The target is a bacterial YCII-related domain-containing protein, possibly one domain of a longer chain. Its site is a largely helical surface with contributions from a loop and nearby strands.

Target sequence: MLVICYSAKAQESKETKKLQFVYTLKLIPRLLDDKNWAQSDNEAVSAHFKQLKTYLSEGKLVMAGRTLNSDESQFGIVVLEVNSEAEARTIMENDAAVKAGIMTAQLLPFYTALIRKTE

Starting minibinder, 70 residues: QKLTLSQVFTRLRYAIQETGDEAGIKALQEGIKAKTIRELLQFFYEQAKKNPGSRKLLEEVKRLQREVDQ

Predicted complex (target, then binder):
Amino acid sequence: MLVICYSAKAQESKETKKLQFVYTLKLIPRLLDDKNWAQSDNEAVSAHFKQLKTYLSEGKLVMAGRTLNSDESQFGIVVLEVNSEAEARTIMENDAAVKAGIMTAQLLPFYTALIRKTE
Amino acid sequence: QKLTLSQVFTRLRYAIQETGDEAGIKALQEGIKAKTIRELLQFFYEQAKKNPGSRKLLEEVKRLQREVDQ
């Protein structure tokens, strides 16, 4: 049996191809009312923003935002540009608001069709 | 269309959360007791003036004051 050995160099020399993912964020129902925010809830969201600023500086964050309504239809988004789905899922699962249990999240592959320059 | 008290509070909470303003976070429990937009903005104006880490909150208070006054 002749086994053709594929070059290990081809796998080693992969370009850093960036992939995009979005994760959506939903506040748990308790936090749809301003009066229900404890100090630890606000700290978790602040930690979440600190993480996003770090990803922004690392070139991994395309944009983040949230709707301004306060009813149950509110949501946020985080658009990532990373090397793999596994990396994106790790970022989502380590999100401080997700780990604190105050937001739920769902990851989807994403394509940024249009984006405004911010110079 | 005029902003409501709740909408003003939410925007102040965002400014505090986005910047990791620890003094601002502690002040949210007292700030939510404000009964008018004027009371709310004055409370956070005084809080932000006292705290070097609250410069973004101070900017947002001033911006909201101008928006509300229109």

The binder meets the site through its first two helices. All structures and binding outcomes here are computed predictions, not measurements. Each variant derives from the working design, the best so far.

In the variant combining tyrosine 14 to tryptophan, glutamine 17 to phenylalanine and isoleucine 25 to leucine, predicted recognition of the target improves. On helix 1, Trp14 trades a hydrogen bond to target Arg66 for packing against Val45 and Phe49, while Phe17 gives up hydrogen bonding and reaches target Trp37 and Phe49. On helix 2, Leu25 adds target Ser46. Covering this hydrophobic patch plausibly helps, and all three replacements are retained.

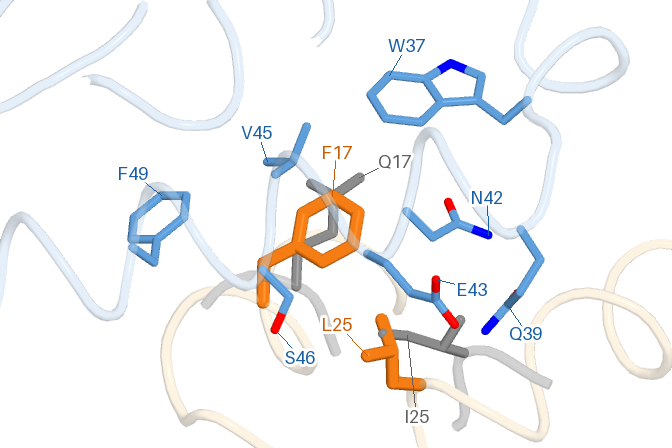
Glutamine 17 to phenylalanine and isoleucine 25 to leucine (old gray, new orange), with target Trp37, Asn42 and Phe49 (blue). Throughout, dashed lines are the polar contacts of just the one model drawn; the discussion ignores those that don't recur across predictions.

With phenylalanine 9 to aspartate and leucine 28 to asparagine, predicted affinity falls sharply relative to the working design. The original side chains rest against target Asp34 and Asn42, respectively. Asp9 might repel Asp34, but no reliable pose emerges to support this.

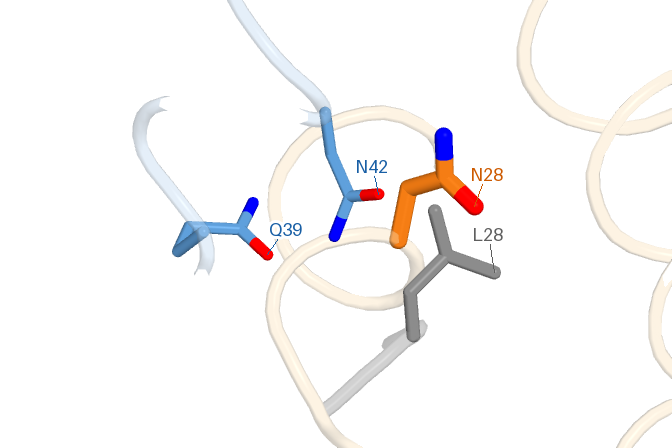
Leucine 28 to asparagine, overlaid on the earlier pose beside target Gln39 and Asn42.

The combination of threonine 10 to leucine, arginine 13 to tryptophan and leucine 28 to isoleucine merits a look because it severely impairs modelled binding. Arg13 and Leu28 originally lie against target Trp37 and Asn42. The variant cannot be placed confidently, leaving the cause open.

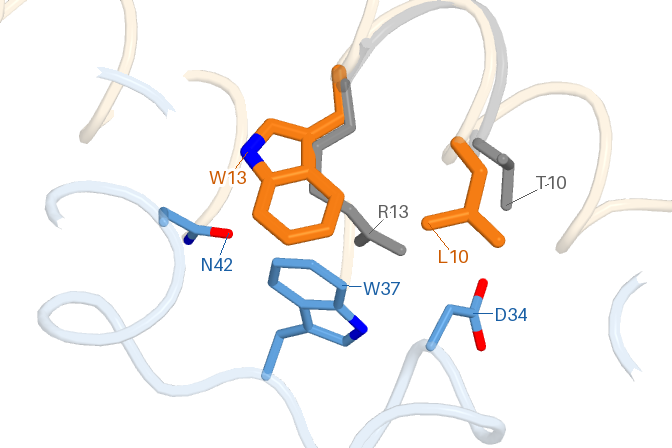
Arginine 13 to tryptophan and threonine 10 to leucine, overlaid on the earlier pose near target Asp34 and Trp37.

For glutamate 18 to leucine with isoleucine 32 to glutamate, the computed consequence for complex formation is a large loss. Leu18 preserves contacts with target Phe49 and Lys53, but Glu32, on helix 2, loses target Lys35, and binder Phe9 leaves Asp34. Either change in charge could contribute.

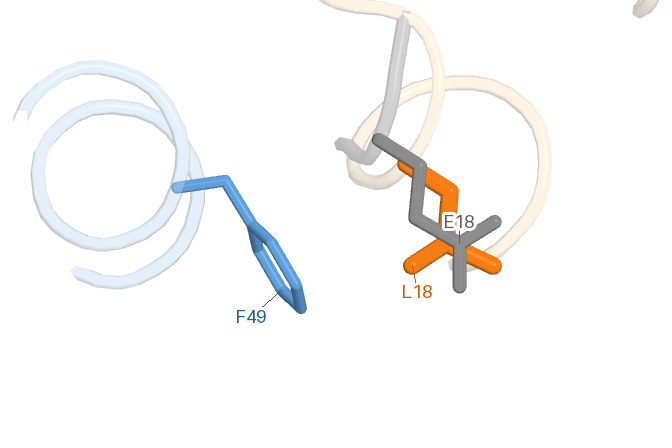
Glutamate 18 to leucine beside target Phe49.

Our calculations indicate that arginine 13 to methionine, tryptophan 14 to glutamate and leucine 25 to valine together strongly disfavor complex formation. The binder adopts a different pose: Met13 has no stable partner, Glu14 pairs with target Lys53, and Val25 meets target Arg66. Lost packing over the hydrophobic patch may drive the shift.

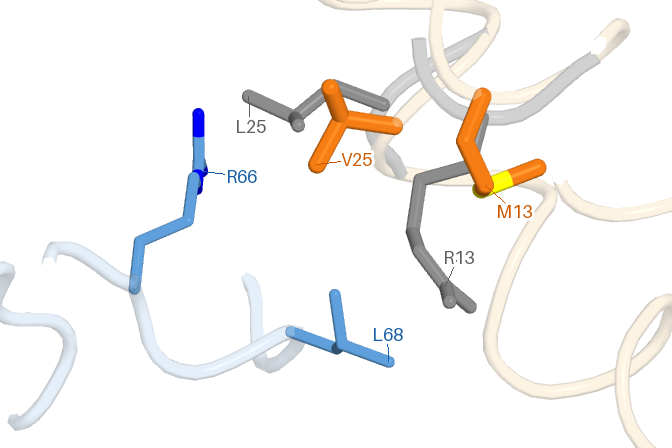
Leucine 25 to valine and arginine 13 to methionine, with the old binder overlaid on the new pose near target Arg66 and Leu68.

In the variant pairing phenylalanine 17 to histidine with leucine 25 to isoleucine, predicted recognition is much poorer. His17 gains a hydrogen bond to target Asn42, but both positions lose Ser46, and the salt bridge from binder Glu22 to target Lys50 disappears. A polar ring may suit the patch less well.

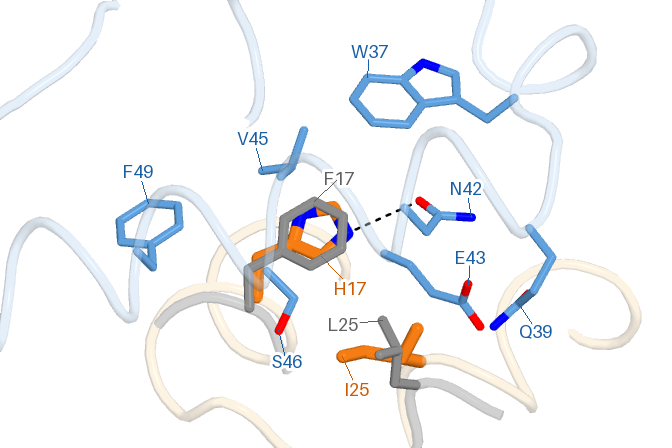
Phenylalanine 17 to histidine and leucine 25 to isoleucine, with target Asn42, Val45 and Ser46.

With leucine 25 to phenylalanine and lysine 26 to arginine, expected affinity drops steeply. Phe25 keeps leucine's packing partners but loses the backbone hydrogen bond with target Gln39, which residue 26 only grazes in either form. The larger ring may fit this polar surface poorly.

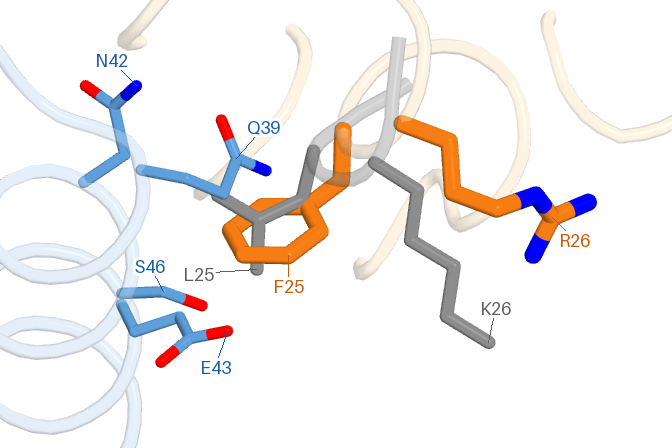
Leucine 25 to phenylalanine and lysine 26 to arginine, with target Gln39 and Glu43.

The set of phenylalanine 9 to methionine, phenylalanine 17 to glutamine and glutamine 29 to asparagine deserves attention because it greatly weakens predicted binding. Met9 still meets target Asp34, while the shorter Asn29 only skims Gln39. Gln17 recovers its hydrogen bonds but abandons target Trp37 and Phe49, and binder Trp14 slips off Val45 and Phe49, suggesting that the rings at 14 and 17 support each other.

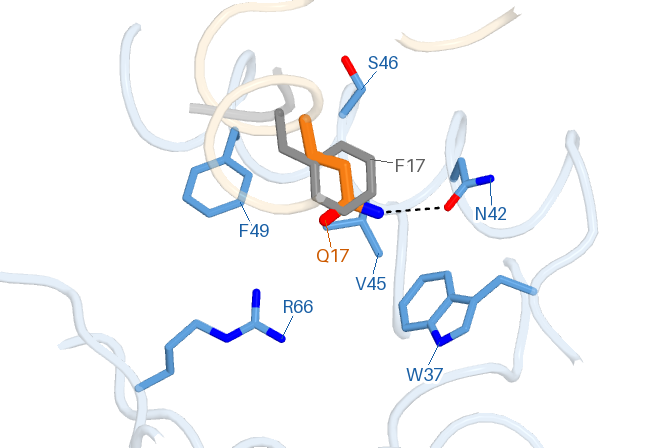
Phenylalanine 17 to glutamine, with target Trp37, Asn42 and Phe49.

For serine 6 to asparagine, tryptophan 14 to aspartate and glutamine 29 to serine, the modelled consequence is a large loss of binding. No dependable pose results. Placing a carboxylate against target Val45 and Phe49 is a plausible cause, although the original contacts of Ser6 with target Asp34 and Gln29 with target Gln39 are also at stake.

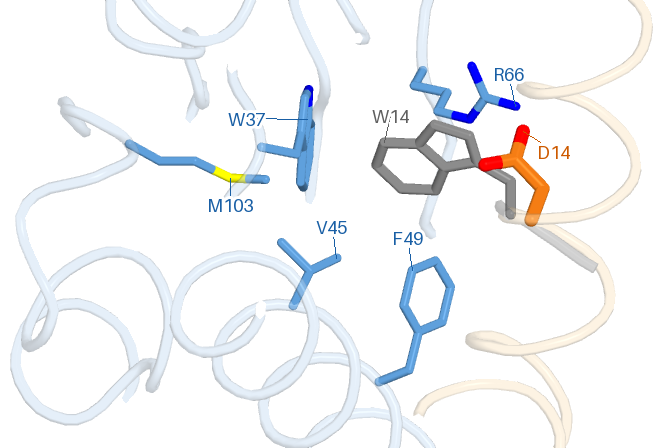
Tryptophan 14 to aspartate, overlaid on the earlier pose near target Val45, Phe49 and Arg66.

Our calculations indicate that phenylalanine 17 to methionine is roughly neutral toward complex formation. Methionine retains target Trp37, Asn42 and Val45 while losing Ser46 and Phe49, so a flexible nonpolar chain apparently suffices. The working design keeps Phe17.

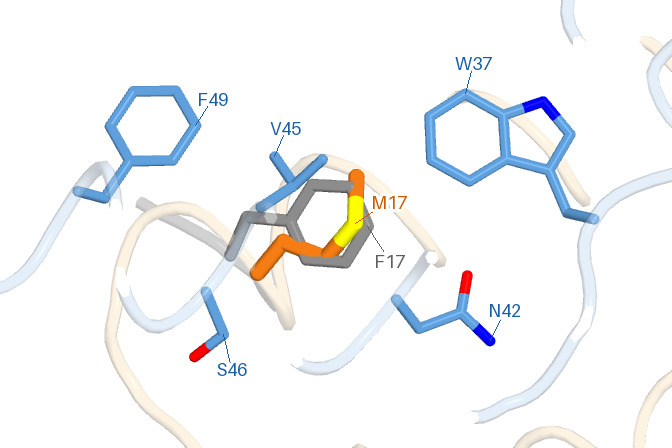
Phenylalanine 17 to methionine, with target Trp37, Asn42 and Val45.

In the variant carrying isoleucine 32 to lysine and glutamate 60 to phenylalanine, predicted recognition improves. Ile32 contacts only target Lys35, whereas Lys32 hydrogen-bonds to the backbones of both Lys35 and Trp37, as suits an amine near carbonyls. Binder Trp14 also gains Trp37. Phe60, on helix 4, makes no lasting contact, so lysine is the likelier contributor, though it is not tested alone. Both are carried forward.

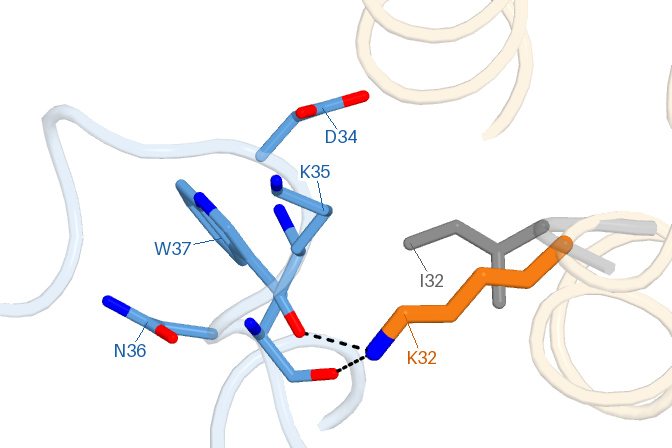
Isoleucine 32 to lysine, with target Lys35 and Trp37.

With phenylalanine 17 to leucine, leucine 28 to tryptophan and lysine 32 to glutamate, computed affinity decreases. Leu17 misses target Trp37, and the bulky Trp28 only brushes Asn42. Glu32 cannot donate lysine's hydrogen bonds and disengages from the target, which may add to the cost.

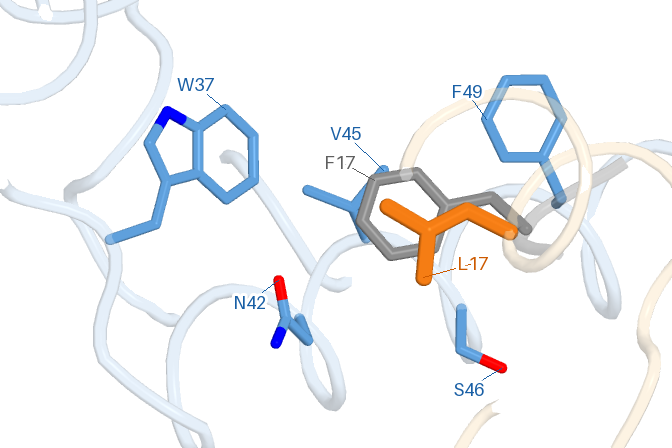
Phenylalanine 17 to leucine, with target Trp37, Val45 and Phe49.

Leucine 25 to histidine is worth examining because it markedly impairs predicted binding. Histidine hydrogen-bonds to target Gln39 and Ser46, but leucine's packing against Ser46 is lost, as is the bridge from binder Glu22 to target Lys50. The new polar contacts apparently fail to compensate.

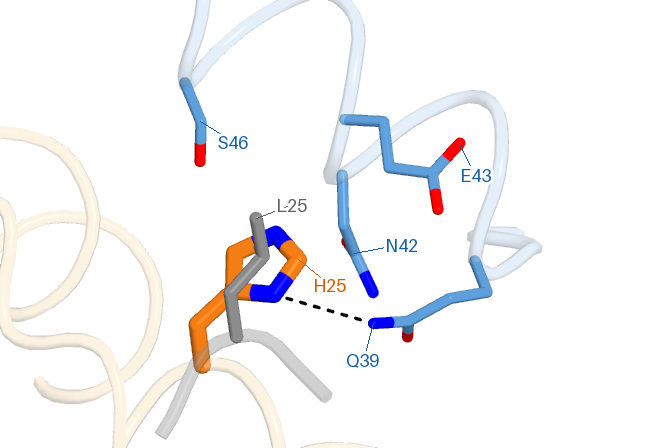
Leucine 25 to histidine, with target Gln39, Asn42 and Ser46.

For threonine 19 to glutamate, the computed consequence is essentially no difference in complex formation. Either residue only grazes target Lys53, and the added charge forms no salt bridge. Thr19 stays.

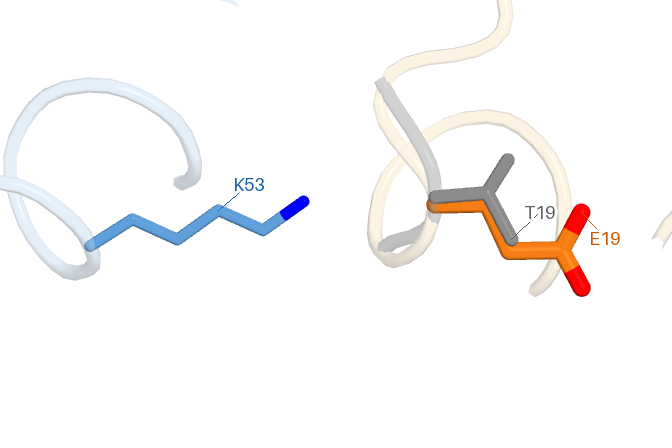
Threonine 19 to glutamate beside target Lys53.

Our calculations indicate that phenylalanine 17 to methionine with glutamate 18 to serine strongly disfavors complex formation. Met17 again loses target Ser46 and Phe49, while Ser18 maintains contact with Phe49 and Lys53. The earlier tolerance of Met17 points to the loss of Glu18, or to the combination, although the contacts do not show why.

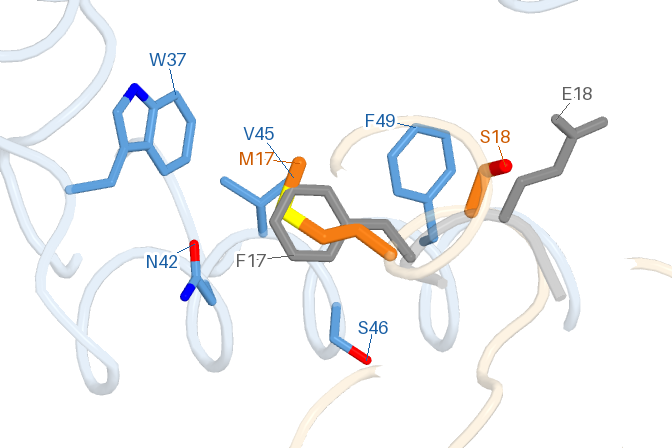
Phenylalanine 17 to methionine and glutamate 18 to serine, with target Val45, Ser46 and Phe49.

In the variant with phenylalanine 9 to methionine and arginine 13 to leucine, predicted recognition about equals that of the working design. Met9 sits more closely against target Asp34, and Leu13 takes over arginine's packing against target Trp37. The pair is not adopted.

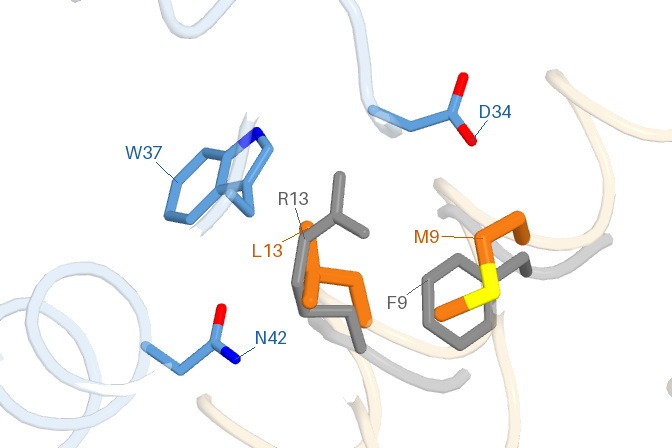
Arginine 13 to leucine and phenylalanine 9 to methionine, with target Asp34 and Trp37.

With tryptophan 14 to glutamate and glutamine 29 to histidine, modelled affinity falls far below that of the working design. Glu14 forms a salt bridge with target Arg66 but surrenders Trp37, Val45 and Phe49, and His29 scarcely reaches target Gln39. An ion pair seems a poor substitute for broad aromatic packing.

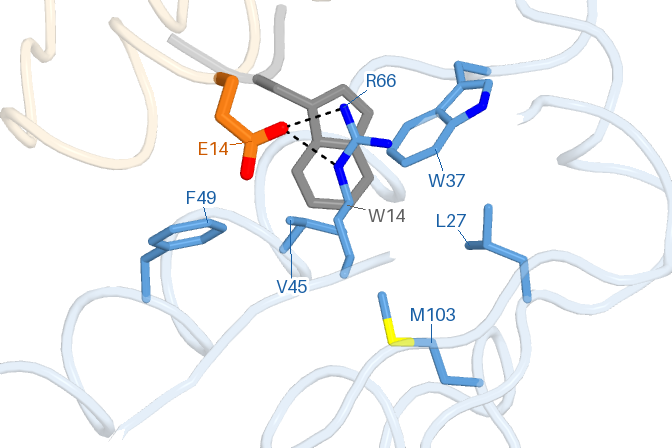
Tryptophan 14 to glutamate, with target Trp37, Phe49 and Arg66.

Phenylalanine 9 to methionine alone merits a look because it improves predicted binding. The flexible chain settles against target Asp34, which the ring only skims. Binder Gln29 also gains hydrogen bonds to target Asn42 and the Trp37 backbone, suggesting a closer overall fit. By inference, Leu13 offsets this benefit in the earlier pairing. Met9 is retained.

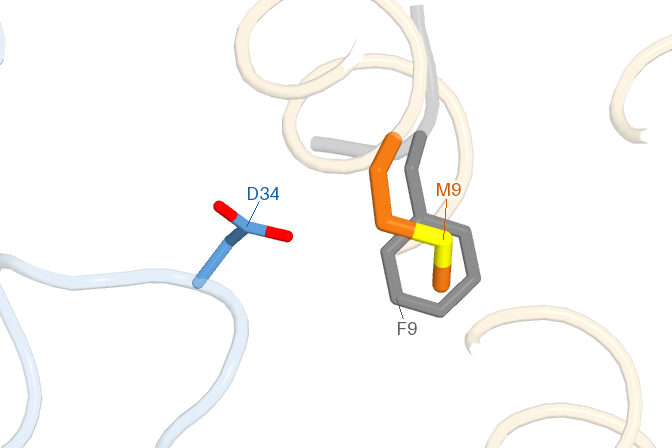
Phenylalanine 9 to methionine beside target Asp34.

This variant is the best overall. It carries Met9, Trp14, Phe17, Leu25, Lys32 and Phe60, has a confidently modelled interface, and is predicted to bind far better than the starting design.

Final sequence: QKLTLSQVMTRLRWAIFETGDEAGLKALQEGKKAKTIRELLQFFYEQAKKNPGSRKLLEFVKRLQREVDQ

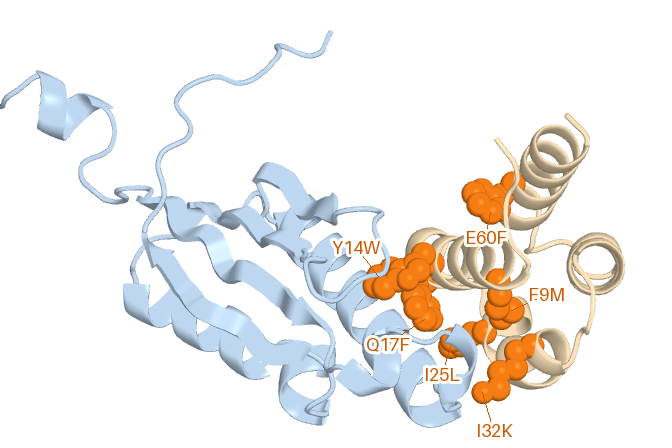
The final complex, with the target pale blue, the binder pale orange and side chains differing from the start as orange spheres.

The predictions favor a binder that covers target Trp37, Val45 and Phe49 with tryptophan at 14 and phenylalanine, or possibly methionine, at 17. Around this center they favor methionine at 9 against target Asp34, and leucines at 25 and 28 along target Asn42. Polar side chains secure the rim: Arg13, Gln29 and Lys32 hydrogen-bond to the target backbone, while Glu18 and Glu22 pair with target Arg66 and Lys50. The predictions disfavor histidine at 25 and, on the less certain evidence of combined replacements, acidic residues at 9, 14 or 32, polar residues at 17, bulky rings at 25 or 28, and removal of Glu18.